A nanobody against the Lacticaseibacillus DUF2187 domain-containing protein

This site asks a binder to satisfy two kinds of chemistry in a small area. An exposed strand edge offers backbone hydrogen bonds among histidines and charged side chains, while a neighboring, largely nonpolar patch offers surface to bury. The target is a DUF2187 domain-containing protein from Lacticaseibacillus. All structures and binding changes here come from computed predictions of each variant's interface, and none is measured.

Target sequence: MDAITRDAIVACAANGNMEHDFIGQVVKVYENSALVQILEHHADDRMNARELLHQVVISLRQMTVMTPGRPAEEEAAEALESVG

Starting nanobody: DVQLVESGGGLVQPGGSLRLSCAASGRTISSDTVGWFRQAPGKEREFVVAIDWEGETYDAVSLEGRFTISRDNAKNTVYLQINSLRPEDTAVYYCASARRLYGIGVFLPSGYDYWGQGTLVTVSS

The predicted pose of the binder on its target:
Amino acid sequence: MDAITRDAIVACAANGNMEHDFIGQVVKVYENSALVQILEHHADDRMNARELLHQVVISLRQMTVMTPGRPAEEEAAEALESVG
Amino acid sequence: DVQLVESGGGLVQPGGSLRLSCAASGRTISSDTVGWFRQAPGKEREFVVAIDWEGETYDAVSLEGRFTISRDNAKNTVYLQINSLRPEDTAVYYCASARRLYGIGVFLPSGYDYWGQGTLVTVSS
């Protein structure tokens, strides 16, 4: 299983904001969720996606990495620098 | 033998329109999801649009609604209408089908069982 990191392409399960599964790209990772840019979706979600400005917060448990993003070590290094 | 045959490709001017056809033989595609993918030189094959057996469609946000898919089950054929053509739309366009494909697999080349040989669309610069 690949880590969910920034820039990863993810398959996302349907949720309260998107009625069908969709493909997105991770923009920012939180403790239990991520902000995802919507890339490809079912047509019934066209208006839902537009109302969300094509970005949605989704639980990490509801996504699967399709294409790896930034290495986990790089994400950790950036977090340490920002705490400084 | 199952075949998908794309047709309708060619050279078009920017801003023009083109209609591609995907005619199937050897199986009835009325229970299939049919998708269109494209591959530009030096790039990976990318999802364009799909239509399932219930007539519901699947979109790529980056294409801004310029690509419209439809199906005619009586002719065992699927169509792709491309409007407002841009030079970046230059690619080989492939149709693909799979029986009752749904969900995330619709967006993935690996979800499809049958593939056409492709038709070239060139948008002049």
């Amino acid at each position: 299983m690949d880590a969910i990191t920034r820039d990863a392409i993810v398959a996302c399960a349907a949720n309260g904001n998107m009625e069908h599964d969709f493909i997105g790209q991770v923009v920012k990772v939180y403790e239990n969720s991520a902000l995802v840019q919507i890339l490809e979706h079912h047509a019934d979600d066209r208006m839902n996606a537009r109302e969300l400005l094509h970005q949605v917060v989704i639980s990490l448990r509801q996504m699967t990495v399709m294409t790896p993003g930034r290495p986990a070590e790089e994400e950790a290094a950036e977090a340490l620098e920002s705490v400084g | 033998d199952v075949q998908l045959v794309e047709s309708g490709g060619g050279l078009v001017q920017p801003g023009g329109s083109l209609r591609l056809s995907c005619a199937a033989s050897g199986r009835t595609i009325s229970s299939d999801t049919v998708g269109w993918f494209r591959q530009a030189p030096g790039k990976e094959r990318e999802f364009v649009v799909a239509i399932d057996w219930e007539g519901e469609t699947y979109d790529a946000v980056s294409l801004e609604g310029r690509f419209t898919i439809s199906r005619d089950n009586a002719k065992n054929t699927v169509y792709l209408q491309i409007n407002s053509l841009r030079p970046e739309d230059t690619a080989v366009y492939y149709c693909a089908s799979a029986r009752r494909l749904y969900g995330i697999g619709v967006f993935l080349p690996s979800g499809y069982d049958y593939w056409g040989q492709g038709t070239l669309v060139t948008v002049s610069s």

Residues are numbered sequentially along each chain, with no antibody numbering scheme. The binder's T57 and D59 in CDR2 and V61 in the framework form backbone hydrogen bonds with target A43, H41 and L39, respectively. CDR3 covers the adjacent surface around target I23. Each mutant is made from, and compared with, the best design so far.

Mutant 1. F107→N replaces a CDR3 phenylalanine that rests against target I23, E40 and H41. The change is predicted to be very harmful, and no reliable binding arrangement emerges. A small polar amide probably cannot replace the broad nonpolar face that the ring lays across these residues.

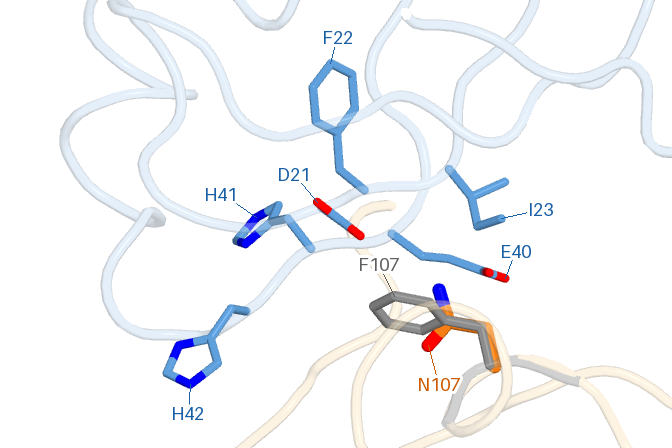
F107→N overlaid on the earlier pose near target I23, E40 and H41, with the old side chain gray, the new one orange and target residues blue. Only one of the repeated predictions is pictured each time, with dashes for its possible hydrogen bonds; only those that persist from model to model count as bonds in the text.

Mutant 2. Y58→L, D59→Y and I104→L come together. In CDR2, Y58 lies against target H42, and D59 contacts H41 and forms a salt bridge with R46; in CDR3, I104 touches target A11, D21, F22 and I23. The prediction is that the set is very harmful, leaving the nanobody's placement uncertain. Losing a ring at 58 and a charge at 59 could each matter, but their effects cannot be separated.

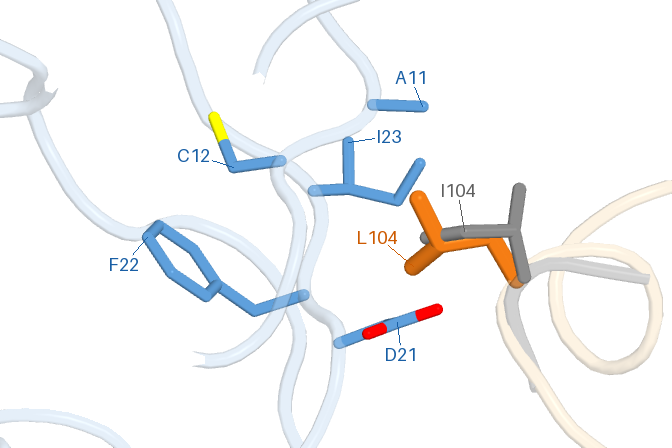
I104→L overlaid on the earlier pose near target A11, D21, F22 and I23.

Mutant 3. Y58→V alone changes the tyrosine that leans on target H42. Valine is predicted to be very harmful, with no dependable model of the complex. Its short, branched side chain likely covers much less of the histidine than a flat ring does.

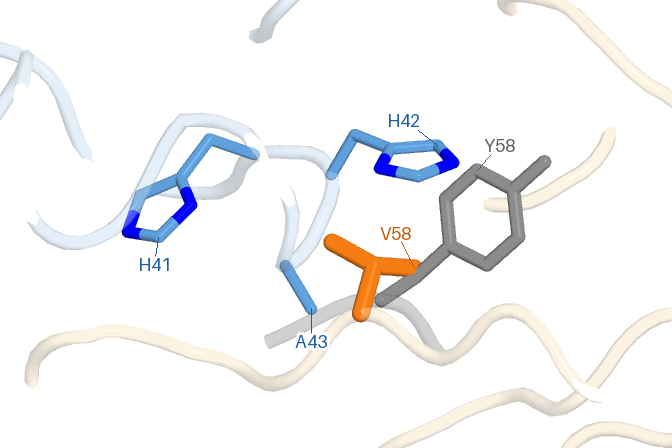
Y58→V overlaid on the earlier pose near target H41, H42 and A43.

Mutant 4. Y58→D, D59→T and F107→L alter the residues that meet target H42, H41 and R46, and I23, E40 and H41, respectively. Together they are predicted to do great harm, and the binding mode is unresolved. Two aromatic rings and the partner for target R46 disappear at once, so no single loss can take the blame.

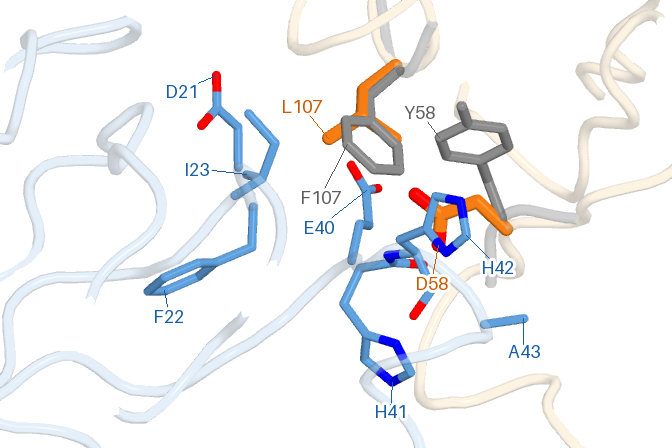
F107→L and Y58→D overlaid on the earlier pose near target I23, E40, H41 and H42.

Mutant 5. Y58→H puts a different aromatic ring in place of the one touching target H42. This is predicted to be very harmful, and the new contacts cannot be assigned with confidence. Aromatic character alone seems insufficient, perhaps because imidazole is smaller and more polar than the tyrosine ring.

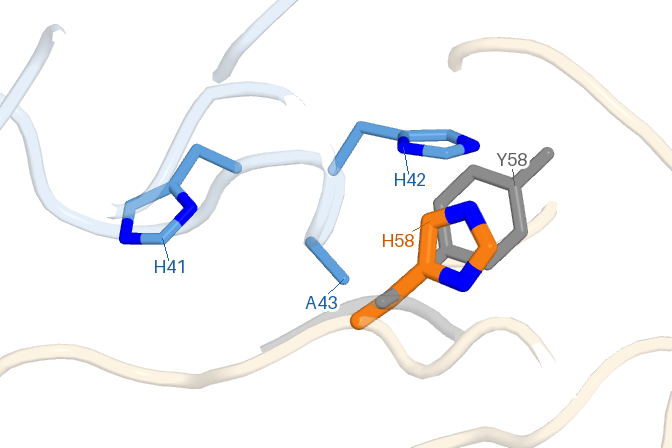
Y58→H near target H41, H42 and A43.

Mutant 6. I104→V removes one carbon from the CDR3 residue that sits on target A11, D21, F22 and I23. The trim is predicted to be helpful, and this becomes the best design so far. Valine touches the same four residues, so the contacts do not explain the gain. It may fit the patch more comfortably while staying branched and nonpolar.

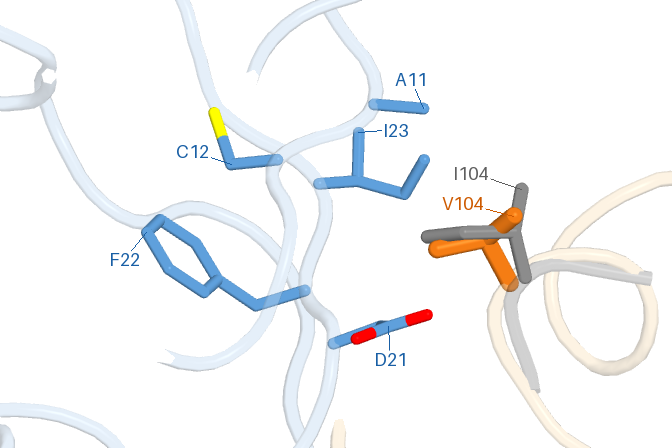
I104→V near target A11, D21, F22 and I23.

Mutant 7. Y58→I and D59→Y change the contacts with target H42, H41 and R46, while V104→I restores the original residue on the patch around target I23. The combination is predicted to be very harmful and yields no trustworthy pose. Isoleucine at 104 supported a defined interface in the starting design, so the CDR2 mutations are the likelier cause.

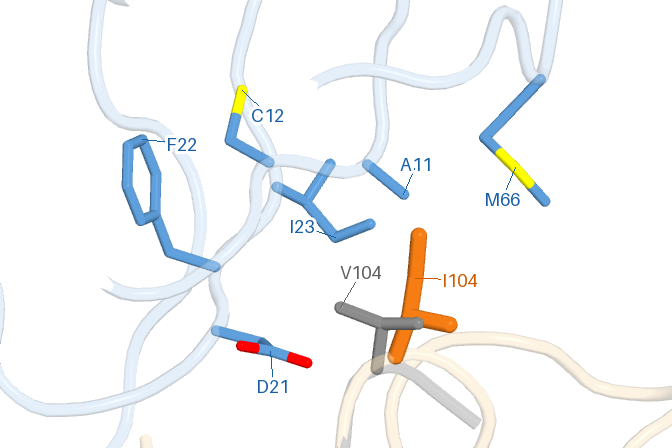
V104→I overlaid on the earlier pose near target A11, D21, F22 and I23.

Mutant 8. Y58→K swaps the ring against target H42 for a long chain with a positive tip. The predicted effect is very harmful, with the nanobody finding no clear position. Lysine has reach, but its flexible chain presumably offers the histidine no comparable flat surface.

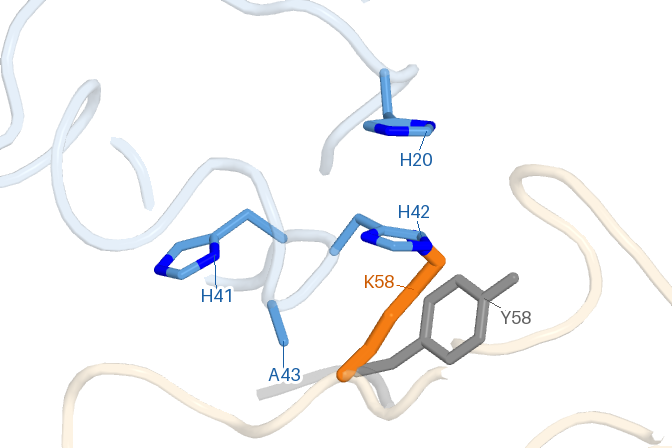
Y58→K overlaid on the earlier pose near target H20, H41, H42 and A43.

Mutant 9. D59→E lengthens by one methylene the acid that contacts target H41 and pairs with R46. It is predicted to be very helpful, and E59 joins V104 in the best design so far. Glutamate keeps the backbone hydrogen bond, the H41 packing and the salt bridge, and adds contact with target A43. The extra length may let it meet the arginine more easily while covering more surface. The gain comes even though binder V104 loses contact with target F22 and binder L108 pulls back from target M66.

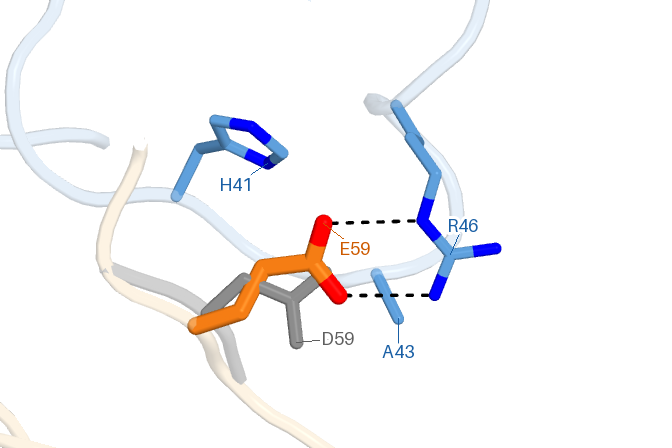
D59→E near target H41, A43 and R46.

Mutant 10. Y58→R, E59→P and L108→T replace the ring on target H42, the acid on H41, A43 and R46, and a CDR3 leucine now only grazing M66. This trio is predicted to be very harmful, and no convincing complex forms in the model. Proline lacks both a charge and a backbone NH, so it could disturb the salt bridge and the strand pairing, though its effect is not isolated.

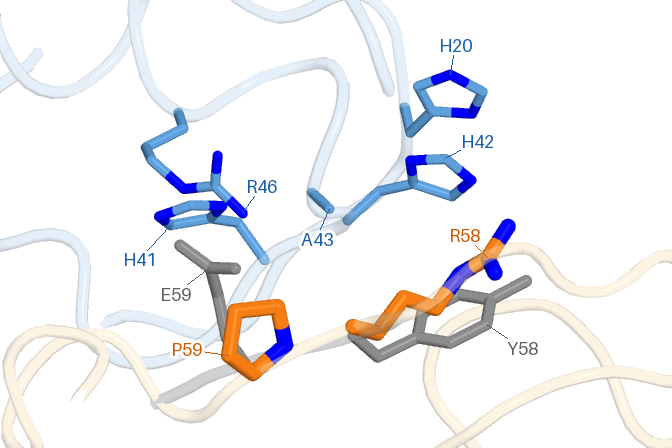
E59→P and Y58→R overlaid on the earlier pose near target H41, H42, A43 and R46.

Mutant 11. Y58→F, E59→V and L108→N revisit those positions, which face target H42, the H41, A43 and R46 cluster, and M66. Great harm is predicted, although the interface remains well defined. F58 still lies on H42, and N108 just brushes M66. V59 keeps the backbone bond and packing with H41 but loses A43 and the salt bridge. Binder E64 gains contact with target R46, and V104 regains F22, without making up the difference. The missing charge pair is a plausible cause, but the other two mutations may contribute.

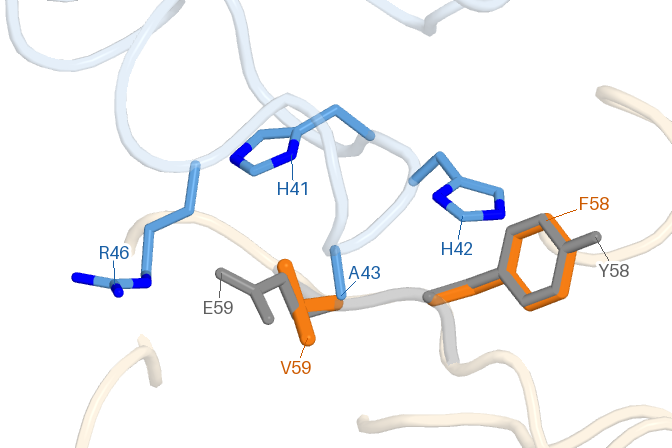
E59→V and Y58→F near target H41, H42, A43 and R46.

Mutant 12. Y58→L, now on its own, sets a bulky aliphatic group where the tyrosine meets target H42. Leucine is predicted to be very harmful and leaves the docking geometry in doubt. With valine, histidine and lysine, it suggests that this position needs a large, flat ring and that hydrophobicity is not enough.

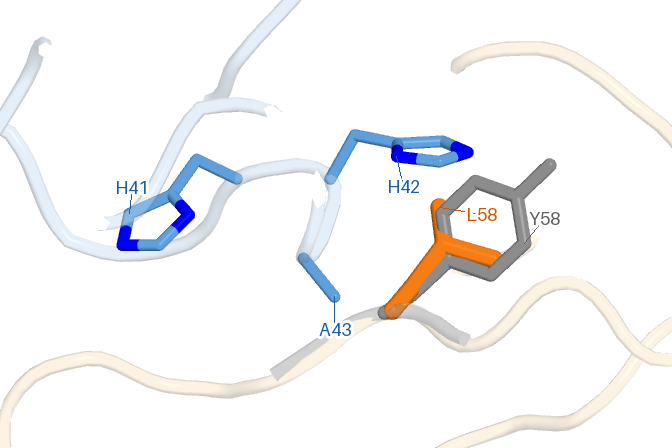
Y58→L near target H41, H42 and A43.

Mutant 13. Y58→F, E59→K and F107→R change the ring on target H42, the partner of R46, and the ring on I23, E40 and H41. In the prediction they are very harmful, with no settled pose. K59 would put a positive charge beside target R46, and R107 would put another on a partly nonpolar surface. Either could be responsible, given that F58 was compatible with a defined interface in mutant 11.

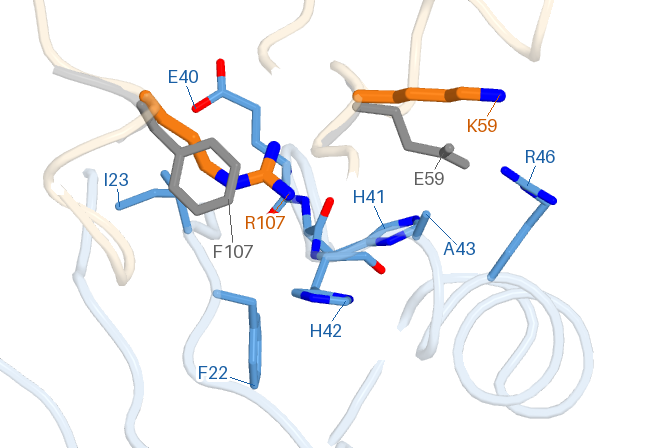
F107→R and E59→K overlaid on the earlier pose near target I23, E40, H41 and R46.

Mutant 14. Y102→S, G105→S and V106→P alter three CDR3 residues that make no lasting contact with the target. The group is predicted to be helpful, and all three pass into the best design so far. None of the new residues touches the target steadily, but binder V104 again reaches target F22, and L108 rests on M66. Replacing glycine and adding proline may restrain the loop in a useful shape, though no one mutation can be credited.

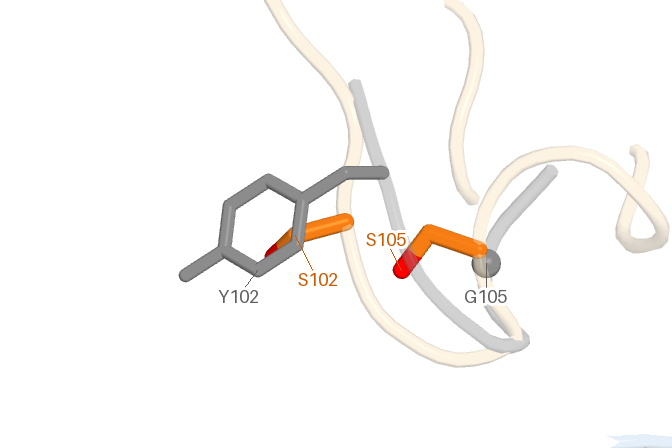
Y102→S and G105→S, with no target residue close enough to be drawn.

Mutant 15. Y58→H, F107→L and L108→M replace the side chains on target H42, on I23, E40 and H41, and on M66. They are predicted to be very harmful, and the model cannot place the binder reliably. Y58→H was damaging alone in mutant 5, so this says little about the two CDR3 mutations.

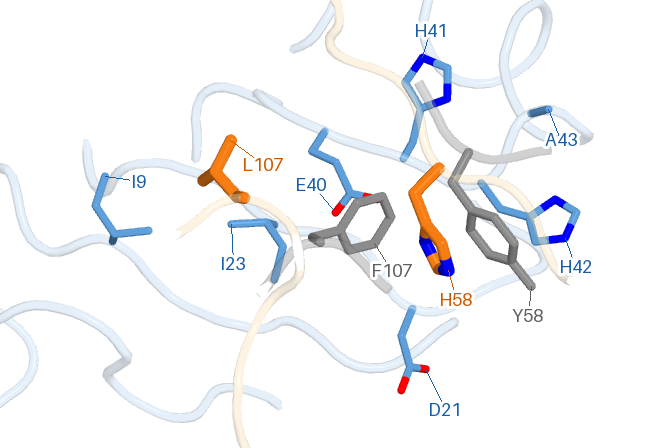
F107→L and Y58→H overlaid on the earlier pose near target I23, E40, H41 and H42.

Mutant 16. L108→S exchanges the leucine lying against target M66 for a small polar residue. It is predicted to be harmful, though less severely than the other losses. Serine makes no steady target contact, which suggests that the nonpolar packing on methionine is a useful secondary contribution.

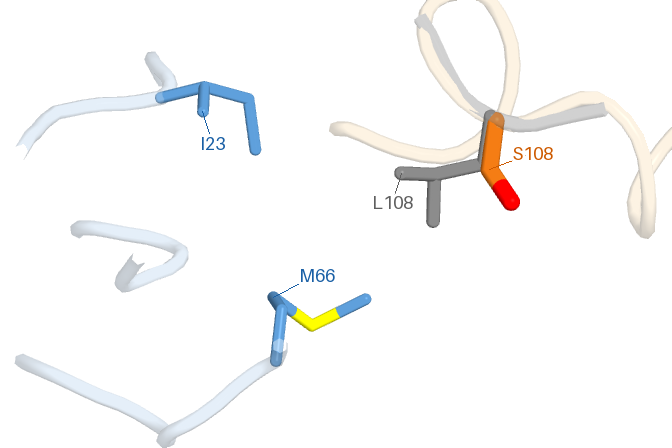
L108→S near target I23 and M66.

The best design overall is mutant 14, which carries D59→E, Y102→S, I104→V, G105→S and V106→P. Its interface is modelled with confidence, and it is predicted to bind far better than the starting nanobody.

Final sequence: DVQLVESGGGLVQPGGSLRLSCAASGRTISSDTVGWFRQAPGKEREFVVAIDWEGETYEAVSLEGRFTISRDNAKNTVYLQINSLRPEDTAVYYCASARRLSGVSPFLPSGYDYWGQGTLVTVSS

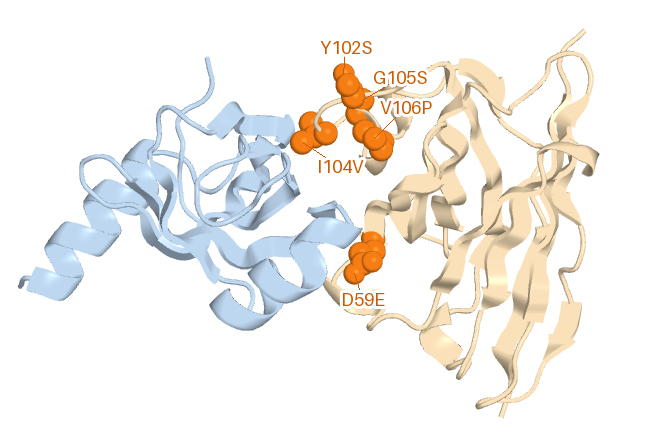
The final complex, with the target pale blue, the binder pale orange and the side chains that differ from the start as orange spheres.

The predictions favor a binder that pairs its backbone with target L39, H41 and A43 and supports that pairing with closely matched side chains. Binder position 58 does best with tyrosine against target H42; phenylalanine keeps the contact but is untested alone. Position 59 favors an acid facing target R46, with glutamate well ahead of aspartate. Binder F47 on target E40, E56 on H42, T57 on A43 and V61 on I38, L39 and H54 persist in the final design but are never varied.

In CDR3, the predictions favor compact valine at 104 on target A11, D21, F22 and I23, phenylalanine at 107 across I23, E40 and H41, and leucine at 108 on M66. The S102, S105 and P106 combination appears to help indirectly. They argue against aliphatic, charged or smaller polar residues at 58 and against small polar residues at 107 and 108. Removing or reversing the charge at 59 also looks unfavorable, although that evidence comes only from combined mutations.